Q: How can a small protein cover a site where greasy methionine, isoleucine and aromatic side chains lie among charges and hydroxyl groups that need partners? The target is a bacterial HTH merR-type domain-containing protein, and the binder is a 70-residue minibinder.

Target: MTIKEVSEKYGITQDTLRYYERVGMIPPVTRTSSGIRNYNKNDLAWVQQSINMRNFLDRFDVQEVLKNNRLTSTQIIEDVFSLL

Starting binder: MSFEERIEALIERGDVSGALDLLERNPGAPNAFEYFRAIAERMRSEAEAARVLRVLKFYLLPPEERRRRQ

Predicted starting complex, target first:
């Protein structure tokens, strides 16, 4: 699956997909012999995990969620790194 | 000192605040997620954890979506 196809399927820009790879949120993506990104099942699982992490973090308005759910920032950070 | 040498030294001596400052000033740093993991292992207070959370959320925003005027 090409980066363009992944971008369209998951609703993430190609620049965001490249960014996540650069910062290490997604491991280096599988490439063809010509060097073009070719996402396999494992690569797509990492893409989905990165979306899940961002959605998880986006649900936290830190002040409101911490008050309502009695969560600490320590616990949230630990959960983030357990998802990886 | 290079960015990598600076942030590794800060993390090694447990300077969570200094390491987060450096990450916040250098968005999109290669392998930044490994530095966040190492910082999280060394944080010792809820205040430090709250700052890790805030900087990490900012870091995971794509560059074109960031608000640089905050």
């Amino acid at each position: 699956m090409t980066i363009k196809e992944v971008s369209e399927k998951y609703g993430i820009t190609q620049d965001t997909l490249r960014y996540y790879e650069r910062v290490g949120m997604i491991p280096p993506v599988t490439r063809t012999s010509s060097g073009i990104r070719n996402y396999n099942k494992n690569d797509l699982a990492w893409v989905q995990q990165s979306i899940n992490m961002r959605n998880f973090l986006d649900r936290f308005d830190v002040q409101e969620v911490l008050k309502n759910n009695r969560l600490t920032s320590t616990q949230i950070i630990e959960d983030v790194f357990s998802l990886l | 000192m290079s960015f990598e040498e600076r942030i590794e030294a800060l993390i090694e001596r447990g300077d969570v605040s200094g390491a987060l400052d450096l990450l916040e000033r250098n968005p999109g740093a290669p392998n930044a997620f490994e530095y966040f993991r190492a910082i999280a292992e060394r944080m010792r207070s809820e205040a430090e954890a709250a700052r890790v959370l805030r900087v990490l959320k900012f870091y995971l925003l794509p560059p074109e979506e960031r608000r640089r005027r905050q």

A: It has to fit the nonpolar surface while replacing the hydrogen bonds that polar groups otherwise make with water. Every structure and binding outcome here comes from computation, and none from measurement.

Q: What do the binder mutations A49L and Y59V do?

A: They are predicted to impair binding, so the starting design remains the current lead. In the binder's fourth helix, A49 rests against target S73 and T74, while Y59 touches target V23 and hydrogen-bonds through its backbone to target Y19. The mutant cannot be placed reliably, so crowding by leucine or lost coverage with valine is only an inference.

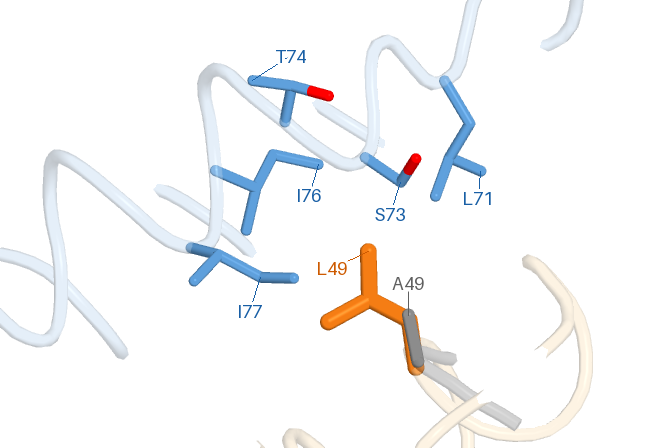
Binder A49L near target S73, T74 and I77, with the old side chain gray, the new one orange and target residues blue. The close-ups each come from a single predicted structure, whose polar contacts are dashed; the text follows the consensus of the predictions, so the two can differ.

Q: How about G28M with Y59W?

A: This pair is predicted to impair binding severely. Binder G28, in a loop, only grazes target Y19, R22 and V23, and binder Y59 lies on the same patch. Both replacements add bulk that may not fit, but there is no dependable bound structure to confirm it.

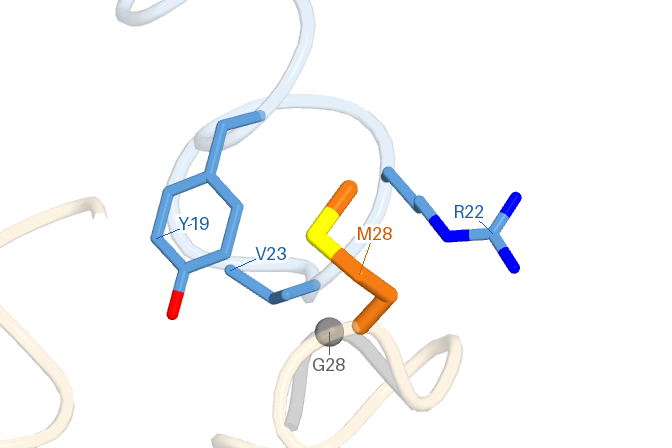
Binder G28M beside target Y19, R22 and V23.

Q: And A29M with F33Y?

A: Together they are predicted to impair binding. Binder loop position 29 skims target R22 and V23 either way. F33, in the binder's third helix, nestles against target G24, M53, F81 and L84, whereas tyrosine meets M25, W46, M53 and F81. Binder L56 gains target F81, but the backbone hydrogen bonds from binder 33 to target V23 and binder N31 to target R22 disappear, a plausible cost.

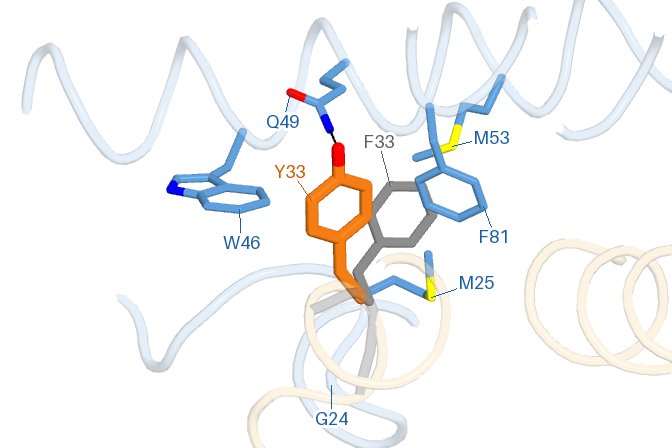
Binder F33Y near target M25, W46, M53 and F81, with the old binder overlaid on the new pose.

Q: What happens with F33R and L56V?

A: Binding is predicted to be greatly impaired, and no trustworthy pose emerges. Arginine would bring a charge to the largely nonpolar patch that binder F33 covers. Valine also shortens binder L56, a fourth-helix residue just reaching target L57, I77 and V80, so either mutation could contribute.

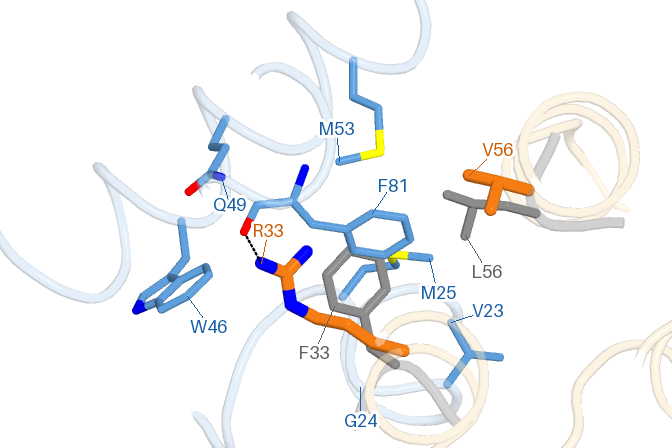
Binder F33R and L56V with target V23, M25, M53 and F81.

Q: What if two glutamates become amides, with E46Q and E65Q?

A: That is predicted to impair binding. Binder E46, in the fourth helix, hydrogen-bonds to the backbones and side chains of target S73 and T74, while glutamine merely leans on target L66 and T72. In the binder's fifth helix, E65Q gives up a salt bridge to target R54. Both losses could matter.

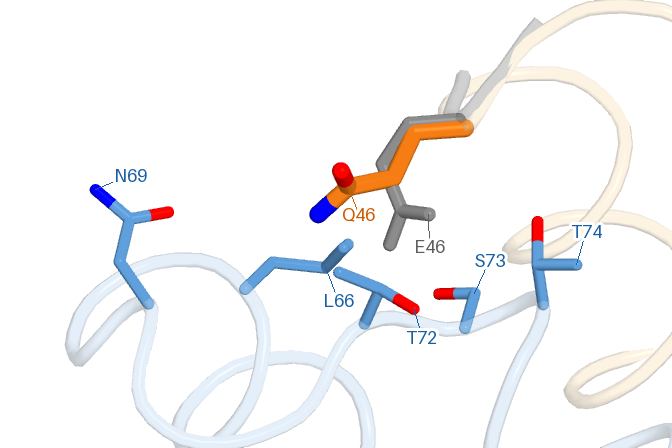
Binder E46Q among target L66, T72, S73 and T74.

Q: How does a round with L61Y and P62T go?

A: It is predicted to improve binding, and both loop mutations enter the current lead. Binder L61 hardly reaches target Y19 and R54. Tyrosine lies against R54 and hydrogen-bonds to target D58, while its backbone bonds to Y19. A ring tipped with a hydroxyl seems well suited to this arginine and aspartate pair. Binder position 62 also trades target T16 for Y19, so the credit cannot be divided.

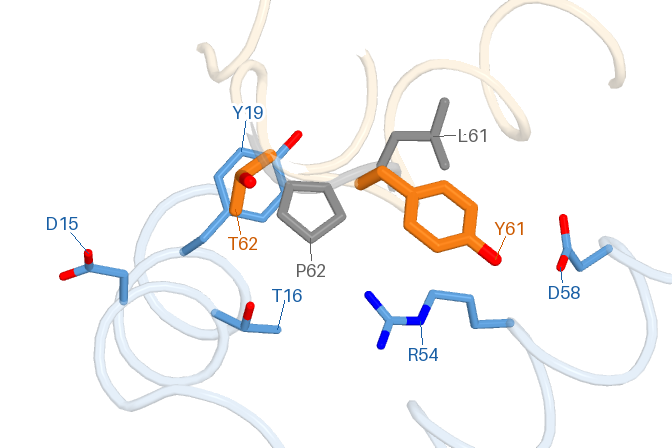
Binder L61Y and P62T with target T16, Y19, R54 and D58.

Q: From there, what about A32V and Y61D?

A: They are predicted to impair binding sharply. Binder position 32, in the third helix, keeps its backbone bond to target V23. Aspartate at binder 61 loses the tyrosine's contacts and puts a negative charge near target D58. That probably outweighs the new hydrogen bonds from binder E64 and E65 to target T13.

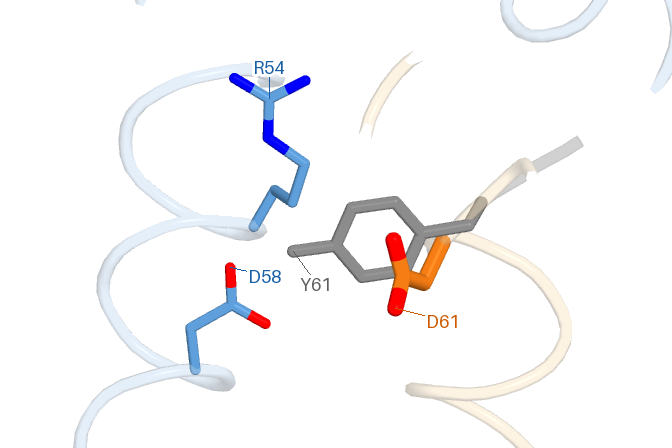
Binder Y61D beside target R54 and D58.

Q: And G28D with F58L?

A: These are predicted to improve binding, and both are carried forward. In the preceding lead, binder G28 makes a backbone hydrogen bond to target R22; aspartate instead settles against target Y19. Binder position 58, in the fourth helix, goes from no lasting contact to brushing Y19. Better coverage of that tyrosine may help, though these modest changes explain little.

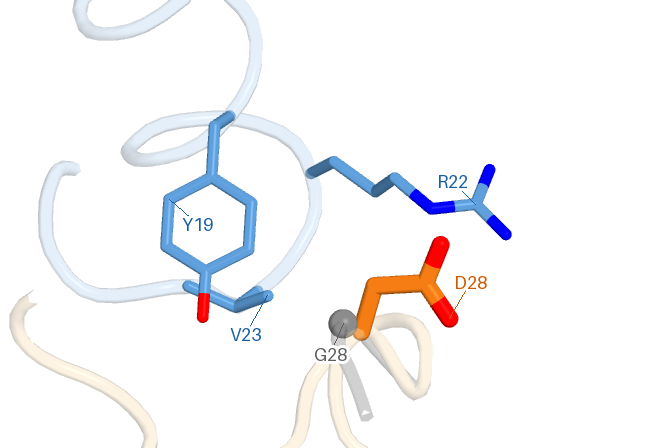
Binder G28D near target Y19, R22 and V23.

Q: What comes of L60F and Y61R?

A: The prediction is heavily impaired binding. Binder L60, in a loop, touches target R54 and L57, and phenylalanine extends that to M25, M53 and V80. Yet arginine at binder 61 loses the packing on target R54 and the bond to target D58, and binder T62 leaves target Y19. The bulkier ring may unsettle the loop, or losing tyrosine may dominate.

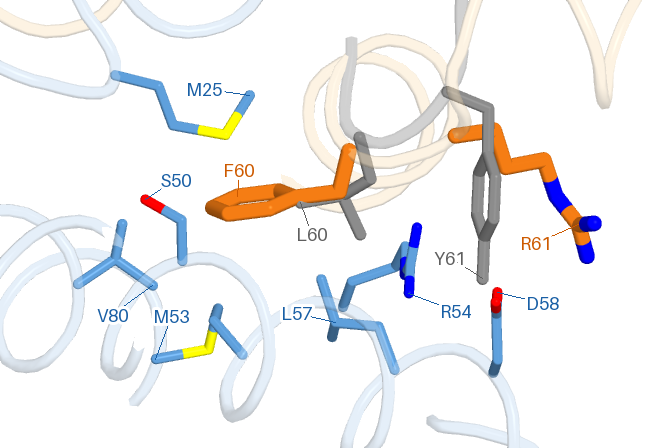
Binder L60F and Y61R with target M53, R54, L57 and D58.

Q: What about pairing F33Y with L60D?

A: That combination is predicted to impair binding greatly. This time tyrosine preserves the contacts of binder F33. Aspartate at binder 60 still lies against target R54 and L57, adding a backbone bond to R54, while binder L56 loses L57. The contacts leave the result unexplained, although stripping water from a carboxylate beside a leucine could be costly.

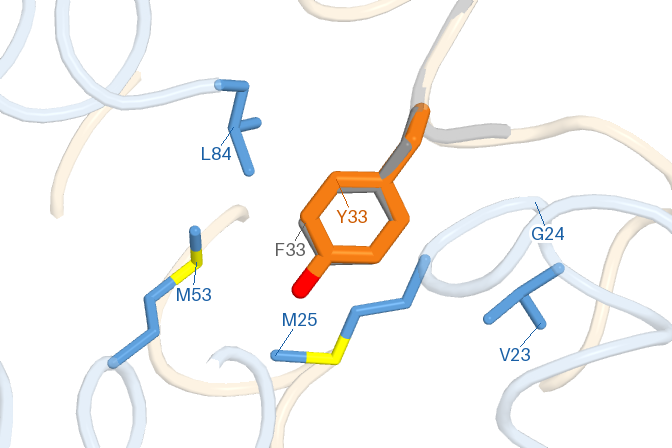
Binder F33Y against target V23, G24, M25 and M53.

Q: How do D28F and L58I fare?

A: They are predicted to impair binding. Binder position 28 exchanges its contact with target Y19 for a backbone bond to target R22, and binder 58 loses its light touch on Y19. This roughly reverses the contact changes of G28D and F58L, supporting the idea that covering Y19 helps.

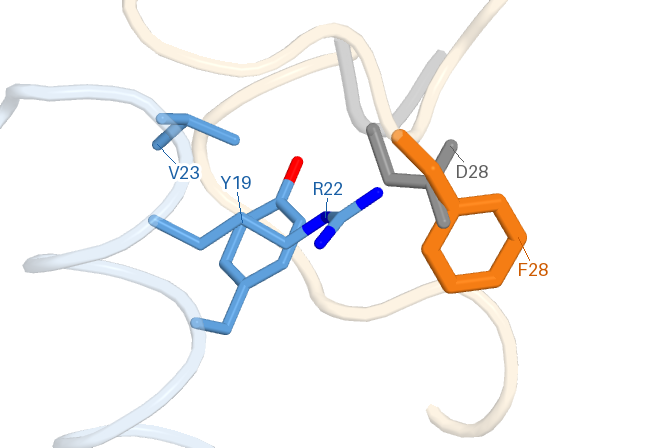
Binder D28F beside target Y19, R22 and V23.

Q: And V52F with T62S?

A: Binding is predicted to be impaired. Binder V52, in the fourth helix, sits on target I77, but phenylalanine finds no stable partner, and binder M43 and A49 both lose target T74. Serine at binder 62 keeps target Y19 and adds a hydrogen bond to target D15, making the larger residue at 52 the likelier cause.

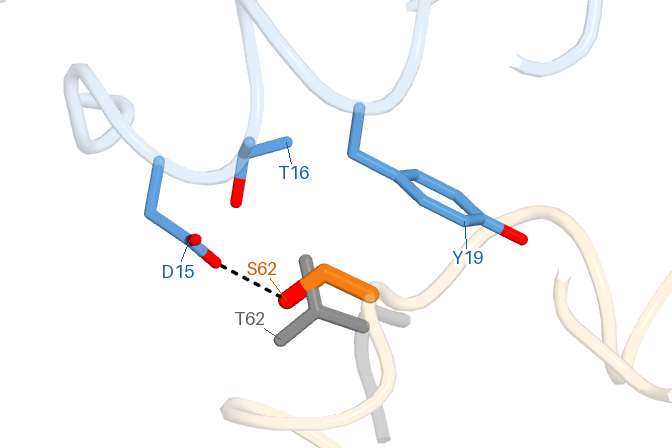
Binder T62S with target D15, T16 and Y19.

Q: What do D28R and A32F do?

A: They are predicted to impair binding drastically, leaving no credible pose. In the current lead, binder D28 contacts target Y19, and binder A32 pairs its backbone with that of target V23. Arginine might repel target R22, or phenylalanine might obstruct the close backbone approach.

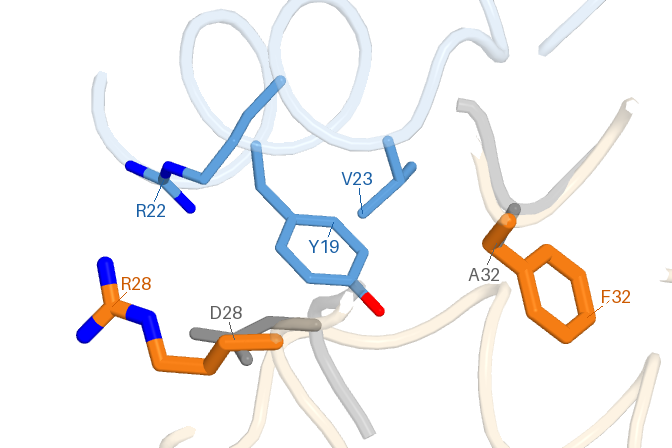
Binder D28R and A32F near target Y19, R22 and V23.

Q: What about two glutamines, A49Q and Y61Q?

A: This round is predicted to impair binding severely. Binder position 49 moves from target S73 and T74 to I77, while binder M43 loses T74 and binder E46 loses its bond to the S73 backbone. Glutamine at binder 61 keeps neither target R54 nor D58. Separate parts of the interface suffer together, so neither mutation takes sole blame.

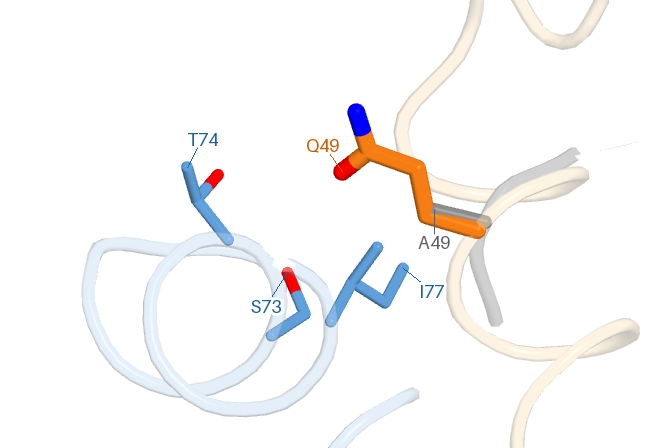
Binder A49Q beside target S73, T74 and I77.

Q: And M43T with E46K?

A: These are predicted to impair binding. Binder M43 reaches from a loop to target T74 and I77, contacts that the shorter threonine lacks. Lysine at binder 46 bonds to the backbones of target N68 and L71 in place of S73 and T74. As a hydrogen-bond donor, it presumably cannot fill glutamate's accepting role.

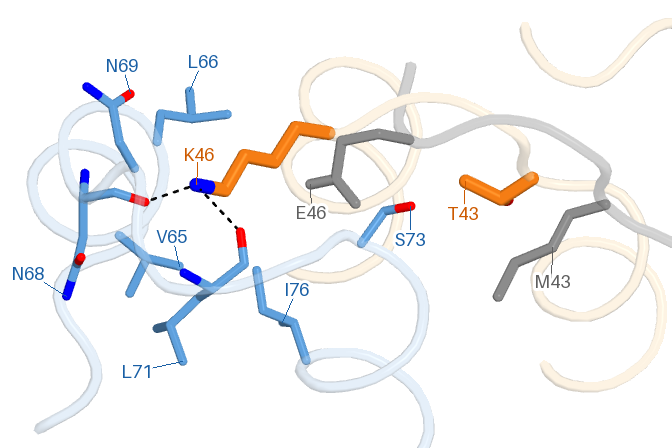
Binder E46K and M43T with target N68, L71 and S73.

Q: What follows from E12A and F33M?

A: Predicted binding is essentially unchanged, and the current lead stays. Binder position 12, in the first helix, has no persistent target contact either way. Methionine at binder 33 retains the backbone bond to target V23 and contact with G24 and M25, trading packing on V23 and M53 for F81. A flexible nonpolar side chain apparently can stand in for the ring.

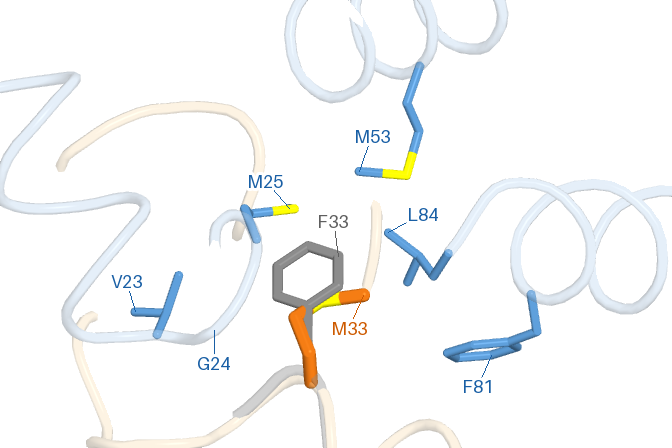
Binder F33M among target V23, G24, M25, M53 and F81.

Q: How about P27R with A49Q?

A: The pair is predicted to impair binding greatly. Binder P27, in a loop, loses its backbone bond to target Y19 on becoming arginine. Glutamine at binder 49 hydrogen-bonds to target S73, but again binder E46 loses the S73 backbone and binder M43 loses target T74. That repetition suggests glutamine displaces its neighbors.

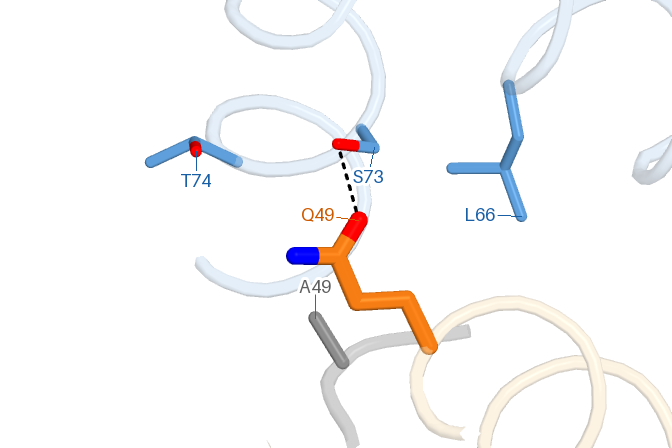
Binder A49Q near target L66, S73 and T74.

Q: What happens with F36A and L60P?

A: They are predicted to improve binding and join the current lead. In the binder's third helix, alanine gives up the contact of F36 with target F81, but binder F33 picks up F81 and binder E34 meets target G24. Proline at binder 60 keeps target R54 and L57 and adds a backbone bond to target Y20, although binder Y59 and Y61 lose theirs to target Y19. Proline may hold the loop in a useful shape, or alanine may let the helix settle; neither effect is isolated.

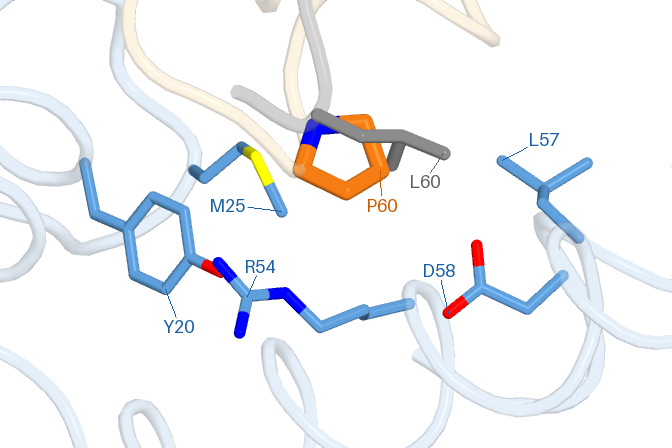
Binder L60P with target Y20, R54 and L57.

Q: Where does that leave the design?

A: This is the best design overall, predicted to bind far better than the start. It carries G28D, F36A, F58L, L60P, L61Y and P62T.

Final binder: MSFEERIEALIERGDVSGALDLLERNPDAPNAFEYARAIAERMRSEAEAARVLRVLKLYPYTPEERRRRQ

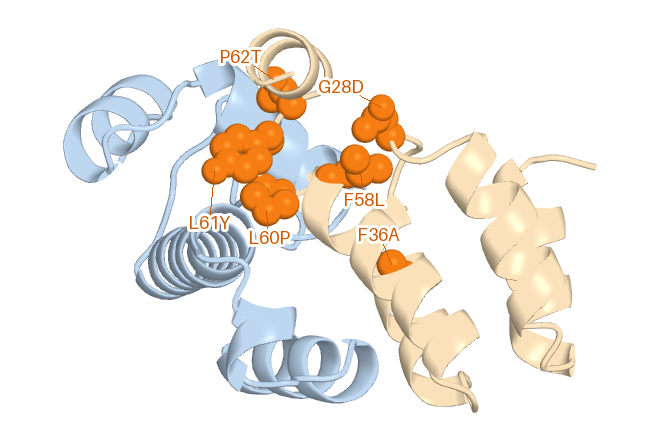
The whole final complex, with the target pale blue, the binder pale orange and side chains that differ from the start as orange spheres.

Q: What does this target want from a binder?

A: The predictions favor a nonpolar center flanked by well-placed hydrogen bonds, though paired mutations make each preference an inference. Binder position 33 suits phenylalanine, which covers target V23, G24, M25, M53, F81 and L84, and methionine is tolerated. Designs with tyrosine or arginine there do worse. The backbone of binder 31 to 33 pairs with target R22 and V23, and alanine is the favored residue at 32.

Around target S73, T74 and I77, the predictions favor glutamate at binder 46 to accept hydrogen bonds, a small alanine at 49, and nonpolar methionine and valine at 43 and 52. Extra bulk at 49 or 52 is disfavored, as is losing the carboxylate at 46.

Near target R54, L57 and D58, they favor proline at binder 60, with leucine workable, and tyrosine at 61 to combine packing with a hydrogen bond. Target Y19 is best served by the designs with aspartate at binder 28 and threonine at 62. In these regions, the predictions argue against phenylalanine or aspartate at binder 60, a charge or amide at 61, and large side chains at 28.